The target is a hemerythrin-like domain-containing protein from a Desulfobulbaceae bacterium. The site lay on its helices, where the hydrophobic Leu29, Met54, Phe61, Ile62 and Ile85 mingle with polar and charged residues such as Glu51, Asp52, Gln59, Asn89 and Arg93.

Target sequence: MNTISIHWTPDLAVGITEIDDQHRQLFSLLADFYTNLQKGAGRDVLAKMLEDLMTYAGQHFIAEEAYLKDHPDLAQHRQQHYSFIKQMNQFERDYLLGNISLSVDMVKYVTNWLQGHISDIDKEFFSSMQSKAE

Starting nanobody: QVQLQESGGGLVQPGGSLRLSCAASGFIFSAAIMRWYRQAPGEEREFVAFIRGAFGVTNYADSVKGRFTISRDNGKNTLYLQMNSLKPEDTAVYFCVAAQFNQPRSWGQGTQVTVSS

Computed backbone of the complex, before any changes:
């Protein structure tokens, strides 16, 4: 039984419209991927959706890091983005080579990472930046 | 419109090296995932390597890992494939491929690499 909830909620808001919109789009892309995975969508469809998700994630991390360019711990935040991209790169590679099939467990992992990263890391970094500006 | 033009192919002896280039235009190169594929005579196209725009993270097929290096120069809109320790089984047409968000993949015309004595 699959019970994954994949959507952005207001408690994930970091308070920067562009970044919050991008977070919403990431959840939307992931939810679309999950729906197509459950429907048994073809390999080419799922591959394109994963590629689009990862392309958007990369663009989002670059934009987010630009907002945080003056944060003293930016390198730590950037390392978490890099680690996520690296891990997803390995999943995508294995999928392209036919070594794995995409699964609900992979979707659960990505969803939990994204939710945890936003709530525990992004919110703290953006809140810290706003406090310094005051 | 997207344009991808490969170059640098040729005839090389086993153990030799070649560097492929792919000149790109008509899209935001730095945002795209760039890939190399190859196709040997009578075979299907085979994944070789890719490199992301973000962080320049790379991946390689097992058959080329350690011998080939994919790279990109976003200032020149150019994708590269450095191929070392070439083997006869690397003989193929090599294709540059661009993947943009929410767009079909774009394919170059290919460049021939022949590894032979």
């Amino acid at each position: 039984m699959n019970t994954i909830s994949i959507h952005w909620t207001p408690d994930l808001a970091v308070g920067i419209t562009e970044i919050d919109d991008q977070h919403r789009q990431l959840f939307s892309l992931l939810a679309d991927f999950y729906t197509n995975l459950q429907k048994g969508a073809g390999r080419d469809v799922l591959a394109k959706m994963l590629e689009d998700l990862m392309t958007y994630a990369g663009q989002h991390f670059i934009a987010e890091e630009a907002y945080l360019k003056d944060h003293p711990d930016l390198a730590q935040h950037r390392q978490q983005h890099y680690s996520f991209i690296k891990q997803m790169n390995q999943f995508e590679r294995d999928y392209l080579l036919g070594n794995i099939s995409l699964s609900v467990d992979m979707v659960k992992y990505v969803t939990n990472w994204l939710q945890g990263h936003i709530s525990d890391i992004d919110k703290e970094f953006f809140s810290s930046m706003q406090s310094k500006a005051e | 419109q997207v344009q991808l033009q490969e170059s640098g192919g040729g005839l090389v002896q086993p153990g030799g090296s070649l560097r492929l280039s792919c000149a790109a235009s008509g899209f935001i190169f730095s945002a795209a995932i760039m890939r190399w594929y190859r196709q040997a005579p009578g075979e299907e196209r085979e994944f070789v390597a890719f490199i992301r725009g973000a962080f320049g993270v790379t991946n390689y097929a097992d058959s080329v890992k350690g011998r080939f290096t994919i790279s990109r120069d976003n200032g020149k809109n150019t994708l590269y494939l450095q191929m070392n320790s070439l083997k006869p089984e690397d003989t193929a047409v090599y294709f540059c491929v661009a993947a943009q968000f929410n767009q079909p993949r774009s394919w170059g015309q290919g460049t021939q690499v022949t590894v032979s004595s």

All structures and binding outcomes here were computed, and none was tested experimentally. Numbering is sequential along each chain, without an antibody scheme. Mutated residues always belong to the nanobody, and their contact partners to the target.

## Step 1: positions 35 and 58

Arginine 35 went to serine and threonine 58 to valine. Arg35 in CDR1 had formed salt bridges with Glu51 and Glu92, while Thr58 in CDR2 grazed Asn89. Carrying both mutations, the binder was predicted to attach about as firmly, and the starting design stayed. Ser35 made no lasting contact, while the Val58 backbone hydrogen-bonded to Asn89. Either the bridges were dispensable or the new bond compensated.

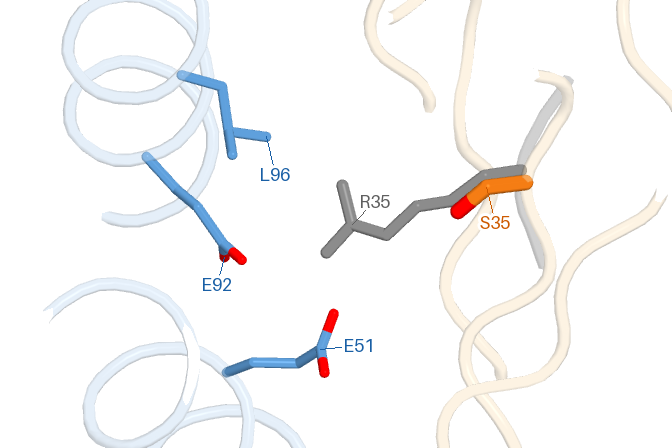
Arginine 35 to serine near target Glu51, Glu92 and Leu96, with the old side chain gray, the new one orange and target residues blue. Throughout, dashed lines are the polar contacts of just the one model drawn; only those that persist from model to model count as bonds in the text.

## Step 2: positions 101 and 102

In CDR3, phenylalanine 101 and asparagine 102 both went to arginine. The ring had rested against Leu29, Asp52, Thr55 and Tyr56, and the Asn102 backbone had hydrogen-bonded to Asp52. Predicted affinity fell far below the working design's. The variant could not be placed reliably, perhaps because a charged chain suited the ring's partly hydrophobic niche poorly.

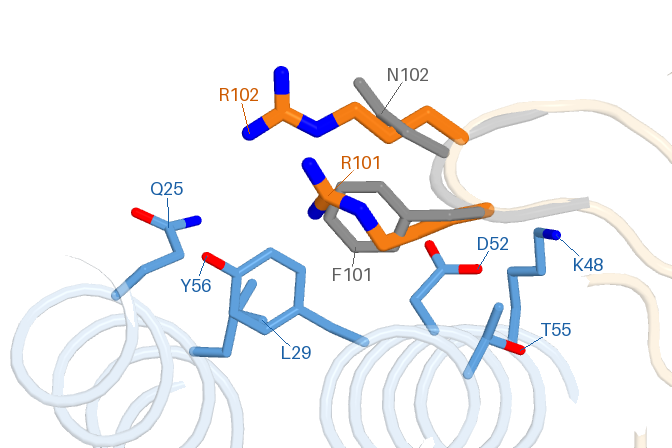
Phenylalanine 101 and asparagine 102 to arginine, with target Leu29, Asp52, Thr55 and Tyr56.

## Step 3: positions 59 and 101

Asparagine 59 and phenylalanine 101 both went to methionine. Asn59 in CDR2 had hydrogen-bonded to the Asn89 backbone and touched Arg93, while Phe101 filled its niche by Leu29. The working design remained the better predicted binder. The variant's placement was again uncertain, and losing either the amide or the ring could have been responsible.

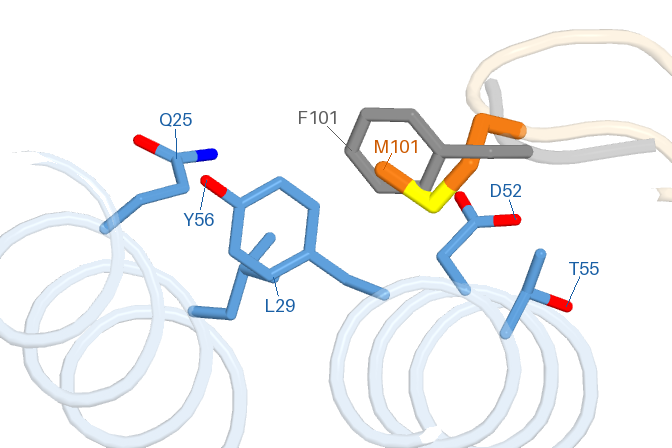
Phenylalanine 101 to methionine, with target Leu29, Asp52, Thr55 and Tyr56.

## Step 4: position 29

Phenylalanine 29, a CDR1 residue with no stable target contact, went to aspartate. This variant was predicted to bind far better and became the working design. Asp29 lay against Gln59 and hydrogen-bonded to it, and the binder's Ala31 reached Gly58. A short carboxylate probably suited the glutamine amide, though contacts also shifted elsewhere, so that bond may not explain the whole gain.

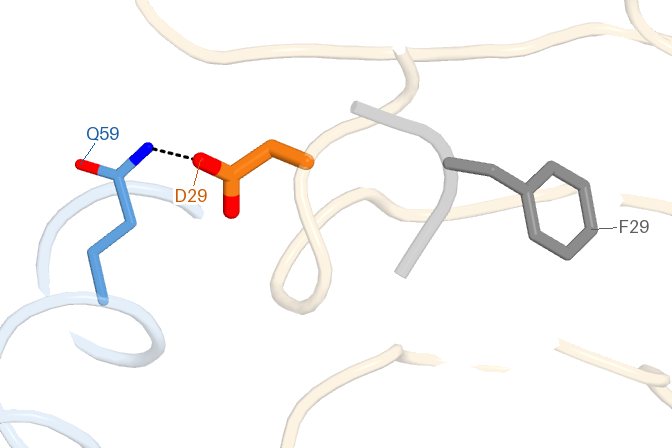
Phenylalanine 29 to aspartate beside target Gln59, with the old binder laid onto the new pose.

## Step 5: positions 52 and 99

Arginine 52 went to phenylalanine and alanine 99 to serine. Arg52 in CDR2 had touched Ile85, hydrogen-bonded to Asn89 and paired with Glu92; Ala99 in CDR3 had touched Glu51. The modelled interaction was reinforced, and both mutations were carried forward. Phe52 settled against Met54, Gly58 and Ile85, and Ser99 hydrogen-bonded to Glu51. Covering that nonpolar patch plausibly repaid the lost salt bridge.

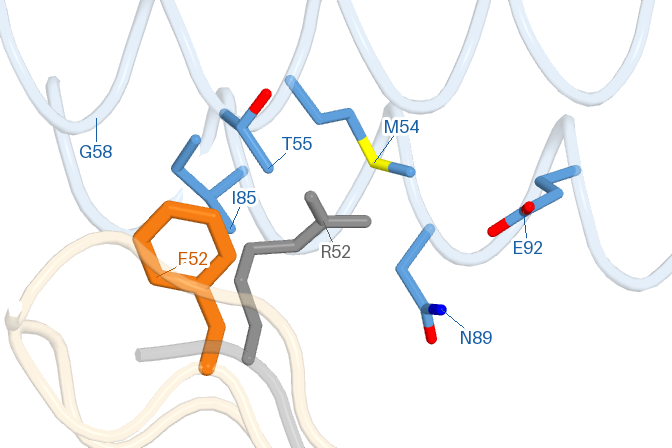
Arginine 52 to phenylalanine, with target Met54, Gly58, Ile85, Asn89 and Glu92.

## Step 6: positions 31 and 59

Alanine 31 went to valine and asparagine 59 to leucine. Ala31 had lain against Gly58 and Gln59, while Asn59 bonded to Asn89 and touched Arg93. With this pair, the binder was expected to attach less firmly. Val31 kept the same partners, but Leu59 retained only Arg93, making the lost hydrogen bond a reasonable suspect.

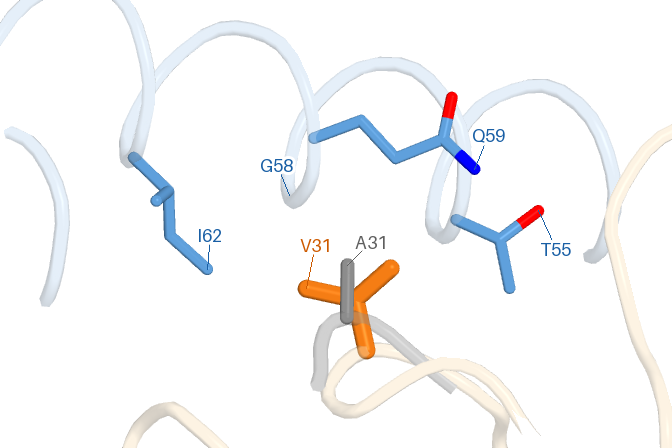
Alanine 31 to valine, with target Thr55, Gly58, Gln59 and Ile62.

## Step 7: positions 59 and 105

Asparagine 59 went to tryptophan and arginine 105 to lysine. Asn59 had engaged Asn89 and Arg93, and Arg105 in CDR3 had formed a salt bridge with Glu51. Computed affinity diminished relative to the working design. Lys105 preserved the bridge, whereas Trp59 touched both partners without hydrogen-bonding. Bulk seemed a poor substitute for that bond.

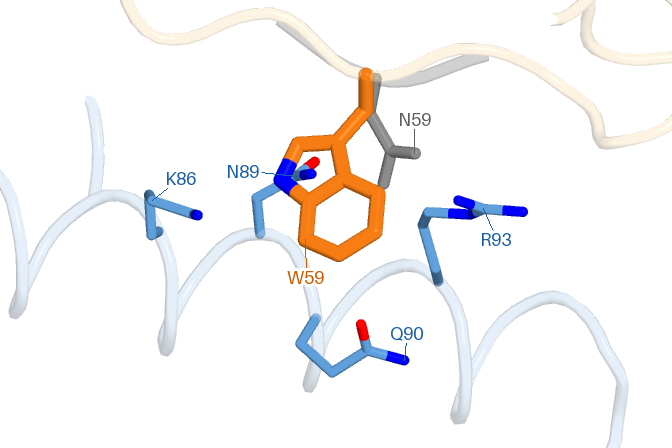
Asparagine 59 to tryptophan, with target Asn89, Gln90 and Arg93.

## Step 8: positions 30 and 99

Serine 30 in CDR1 went to glycine and serine 99 to proline. The first had brushed Ile62, and the second had hydrogen-bonded to Glu51. The working design came out as much the better predicted binder. Gly30 lost contact, Pro99 merely leaned on Glu51, and the binder's Asp29 lost its bond to Gln59. Both mutations alter backbone freedom, so either may have disturbed a loop.

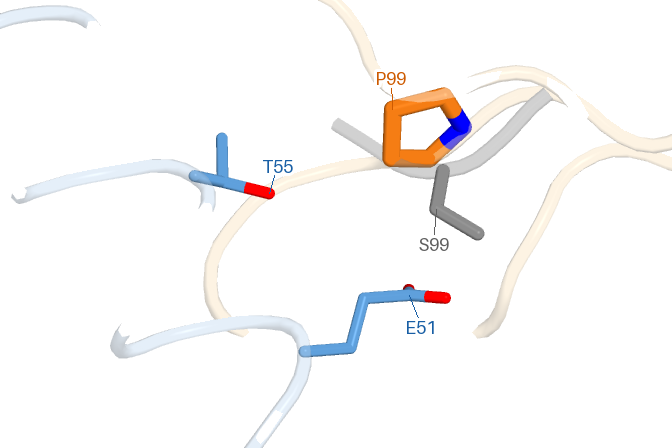
Serine 99 to proline, with target Glu51 and Thr55.

## Step 9: positions 29 and 105

Aspartate 29 went back to phenylalanine and arginine 105 to aspartate. Their partners had been Gln59 and Glu51, respectively. This variant was predicted to bind far worse. Phe29 again made no lasting contact, and Asp105 paired with Lys48 but sat close to the like-charged Glu51. Undoing step 4 probably hurt, and repulsion may have added to the cost.

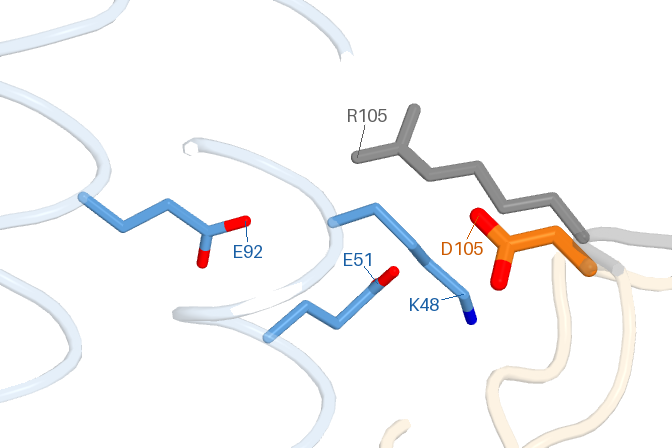
Arginine 105 to aspartate, with target Lys48, Glu51 and Glu92.

## Step 10: position 30

Serine 30, which only skimmed Ile62, went to leucine. The modelled interaction was essentially undisturbed, and serine stayed. Leu30 made the same glancing contact, suggesting a position too peripheral for extra hydrophobic surface to matter.

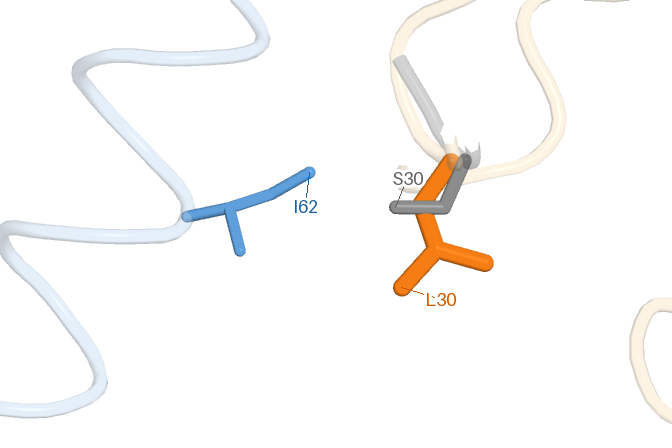
Serine 30 to leucine beside target Ile62.

## Step 11: position 55

Phenylalanine 55 in CDR2 went to arginine. Its ring had nestled among Gly58, Phe61, Ile62 and His81. Carrying arginine, the binder was predicted to attach far less firmly, and no reliable binding arrangement emerged. This single mutation implicated the ring directly, presumably because a largely nonpolar surface offered little to a charged group.

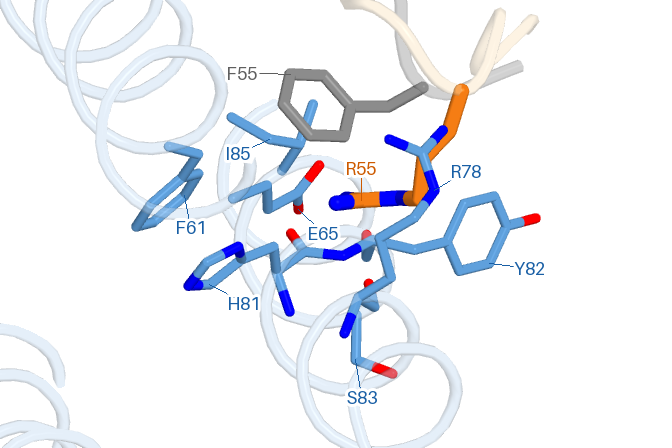
Phenylalanine 55 to arginine near target Phe61, His81 and Ile85, with the variant laid onto the earlier design's pose.

## Step 12: position 99

Serine 99, hydrogen-bonded to Glu51, went back to alanine. Predicted affinity was about the same, and the working design kept serine. Ala99 touched Glu51 without the bond, so the hydroxyl apparently added little. That pointed to Phe52 as the main source of the gain in step 5.

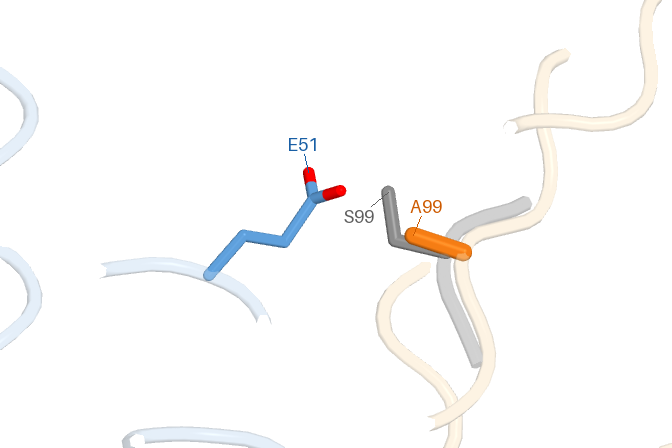
Serine 99 to alanine beside target Glu51.

## Step 13: positions 53 and 99

Glycine 53 in CDR2 went to proline and serine 99 to lysine. Gly53 had no regular partner, while Ser99 bonded to Glu51. The working design was outperformed in the prediction, and this variant replaced it. Lys99 lay along Glu51 and formed a salt bridge with Asp52, a natural match for that acidic pair. Pro53 stayed off the target but may have stiffened its loop, so the credit could not be divided.

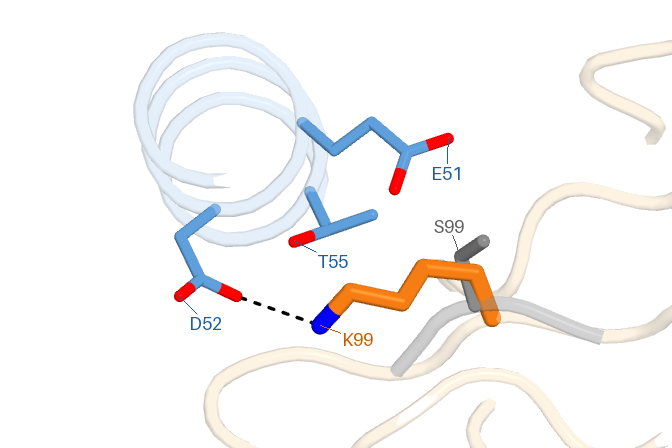
Serine 99 to lysine, with target Glu51, Asp52 and Thr55.

## Step 14: positions 52 and 55

Phenylalanine 52 went to tryptophan and phenylalanine 55 to leucine. Phe52 had covered Met54 and Ile85, and Phe55 had met Gly58, Phe61, Ile62 and Ile85. This variant was expected to bind far worse. Trp52 traded Met54 for Gly58, while Leu55 only grazed Arg78, His81, Tyr82 and Ile85. Hydrophobicity alone seemed insufficient at 55, although the larger neighbor may have contributed.

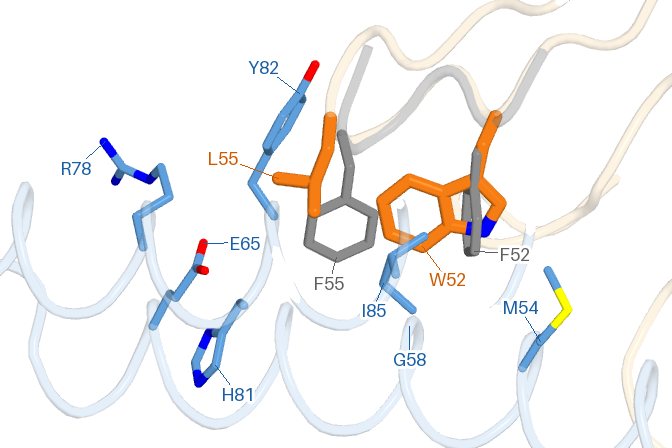
Phenylalanine 52 to tryptophan and phenylalanine 55 to leucine, with target Met54, Gly58, His81 and Ile85.

## Step 15: positions 52 and 54

Phenylalanine 52 went to tryptophan and alanine 54, also in CDR2, to threonine. The ring had contacted Met54 and Ile85, and the alanine Ile62. The computed interaction was undermined. Both new residues kept those partners, so the contacts offered little explanation, though crowding was possible.

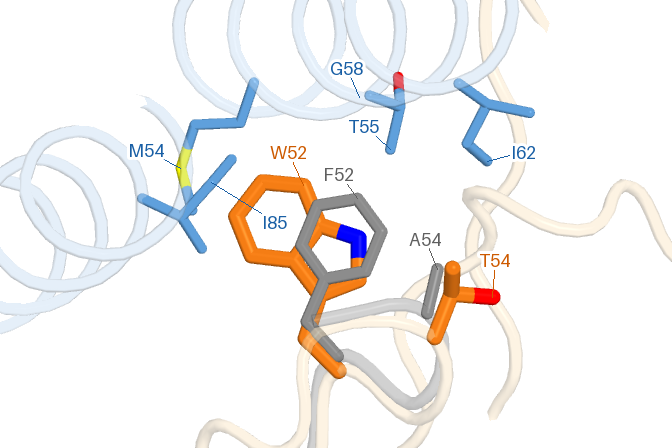
Phenylalanine 52 to tryptophan and alanine 54 to threonine, with target Met54, Ile62 and Ile85.

## Step 16: position 101

Phenylalanine 101, seated against Leu29, Asp52, Thr55 and Tyr56, went to tyrosine. The binder was predicted to attach with similar firmness, and phenylalanine stayed. Tyr101 kept those contacts, reached Gln59 and hydrogen-bonded to Gln25. The shared ring probably did the work, with the new bond perhaps only repaying the hydroxyl's loss of water.

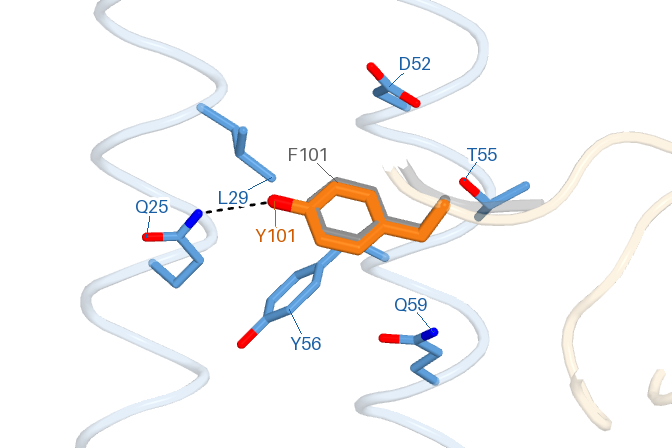
Phenylalanine 101 to tyrosine, with target Gln25, Leu29, Tyr56 and Gln59.

## Step 17: positions 59 and 102

Asparagine 59 went to tyrosine and asparagine 102 to serine. Asn59 had hydrogen-bonded to Asn89, and the Asn102 backbone to Asp52. Predicted affinity dropped below the working design's. Ser102 preserved its backbone bond, but Tyr59 gave up Asn89 and rested on Arg93, again suggesting that the small amide mattered.

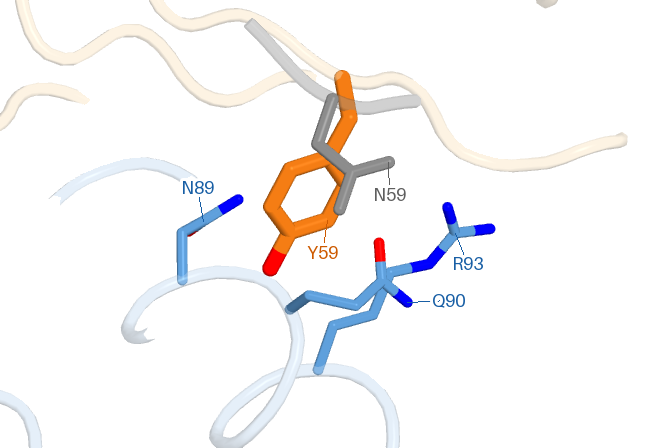
Asparagine 59 to tyrosine, with target Asn89, Gln90 and Arg93.

## What the target wants

The best design came from step 13 and differed from the start by Asp29, Phe52, Pro53 and Lys99. It was predicted to bind far better than the starting nanobody, with a confidently modelled interface.

Final sequence: QVQLQESGGGLVQPGGSLRLSCAASGFIDSAAIMRWYRQAPGEEREFVAFIFPAFGVTNYADSVKGRFTISRDNGKNTLYLQMNSLKPEDTAVYFCVAKQFNQPRSWGQGTQVTVSS

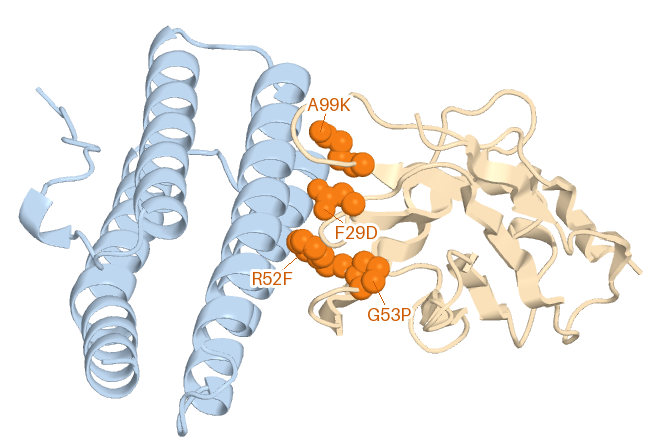
The whole final complex, with the target pale blue, the binder pale orange and side chains that differ from the start as orange spheres.

The predictions favored aromatic rings at three binder positions: phenylalanine at 52 over the target's Met54 and Ile85, phenylalanine at 55 against Phe61 and Ile62, and phenylalanine or tyrosine at 101 by Leu29 and Tyr56. Around these, they favored short hydrogen-bonding side chains, with aspartate at 29 facing the target's Gln59 and asparagine at 59 facing Asn89. The target's acidic Glu51 and Asp52 appeared to suit positive charge at binder positions 99 and 105, although Lys99 was only tried alongside Pro53.

The clearest thing to avoid was arginine at 55. On the less direct evidence of paired mutations, the predictions also disfavored nonaromatic residues at 55 or 101, tryptophan at 52, larger hydrophobic residues at 59, an acid at 105, and glycine at 30 combined with proline at 99.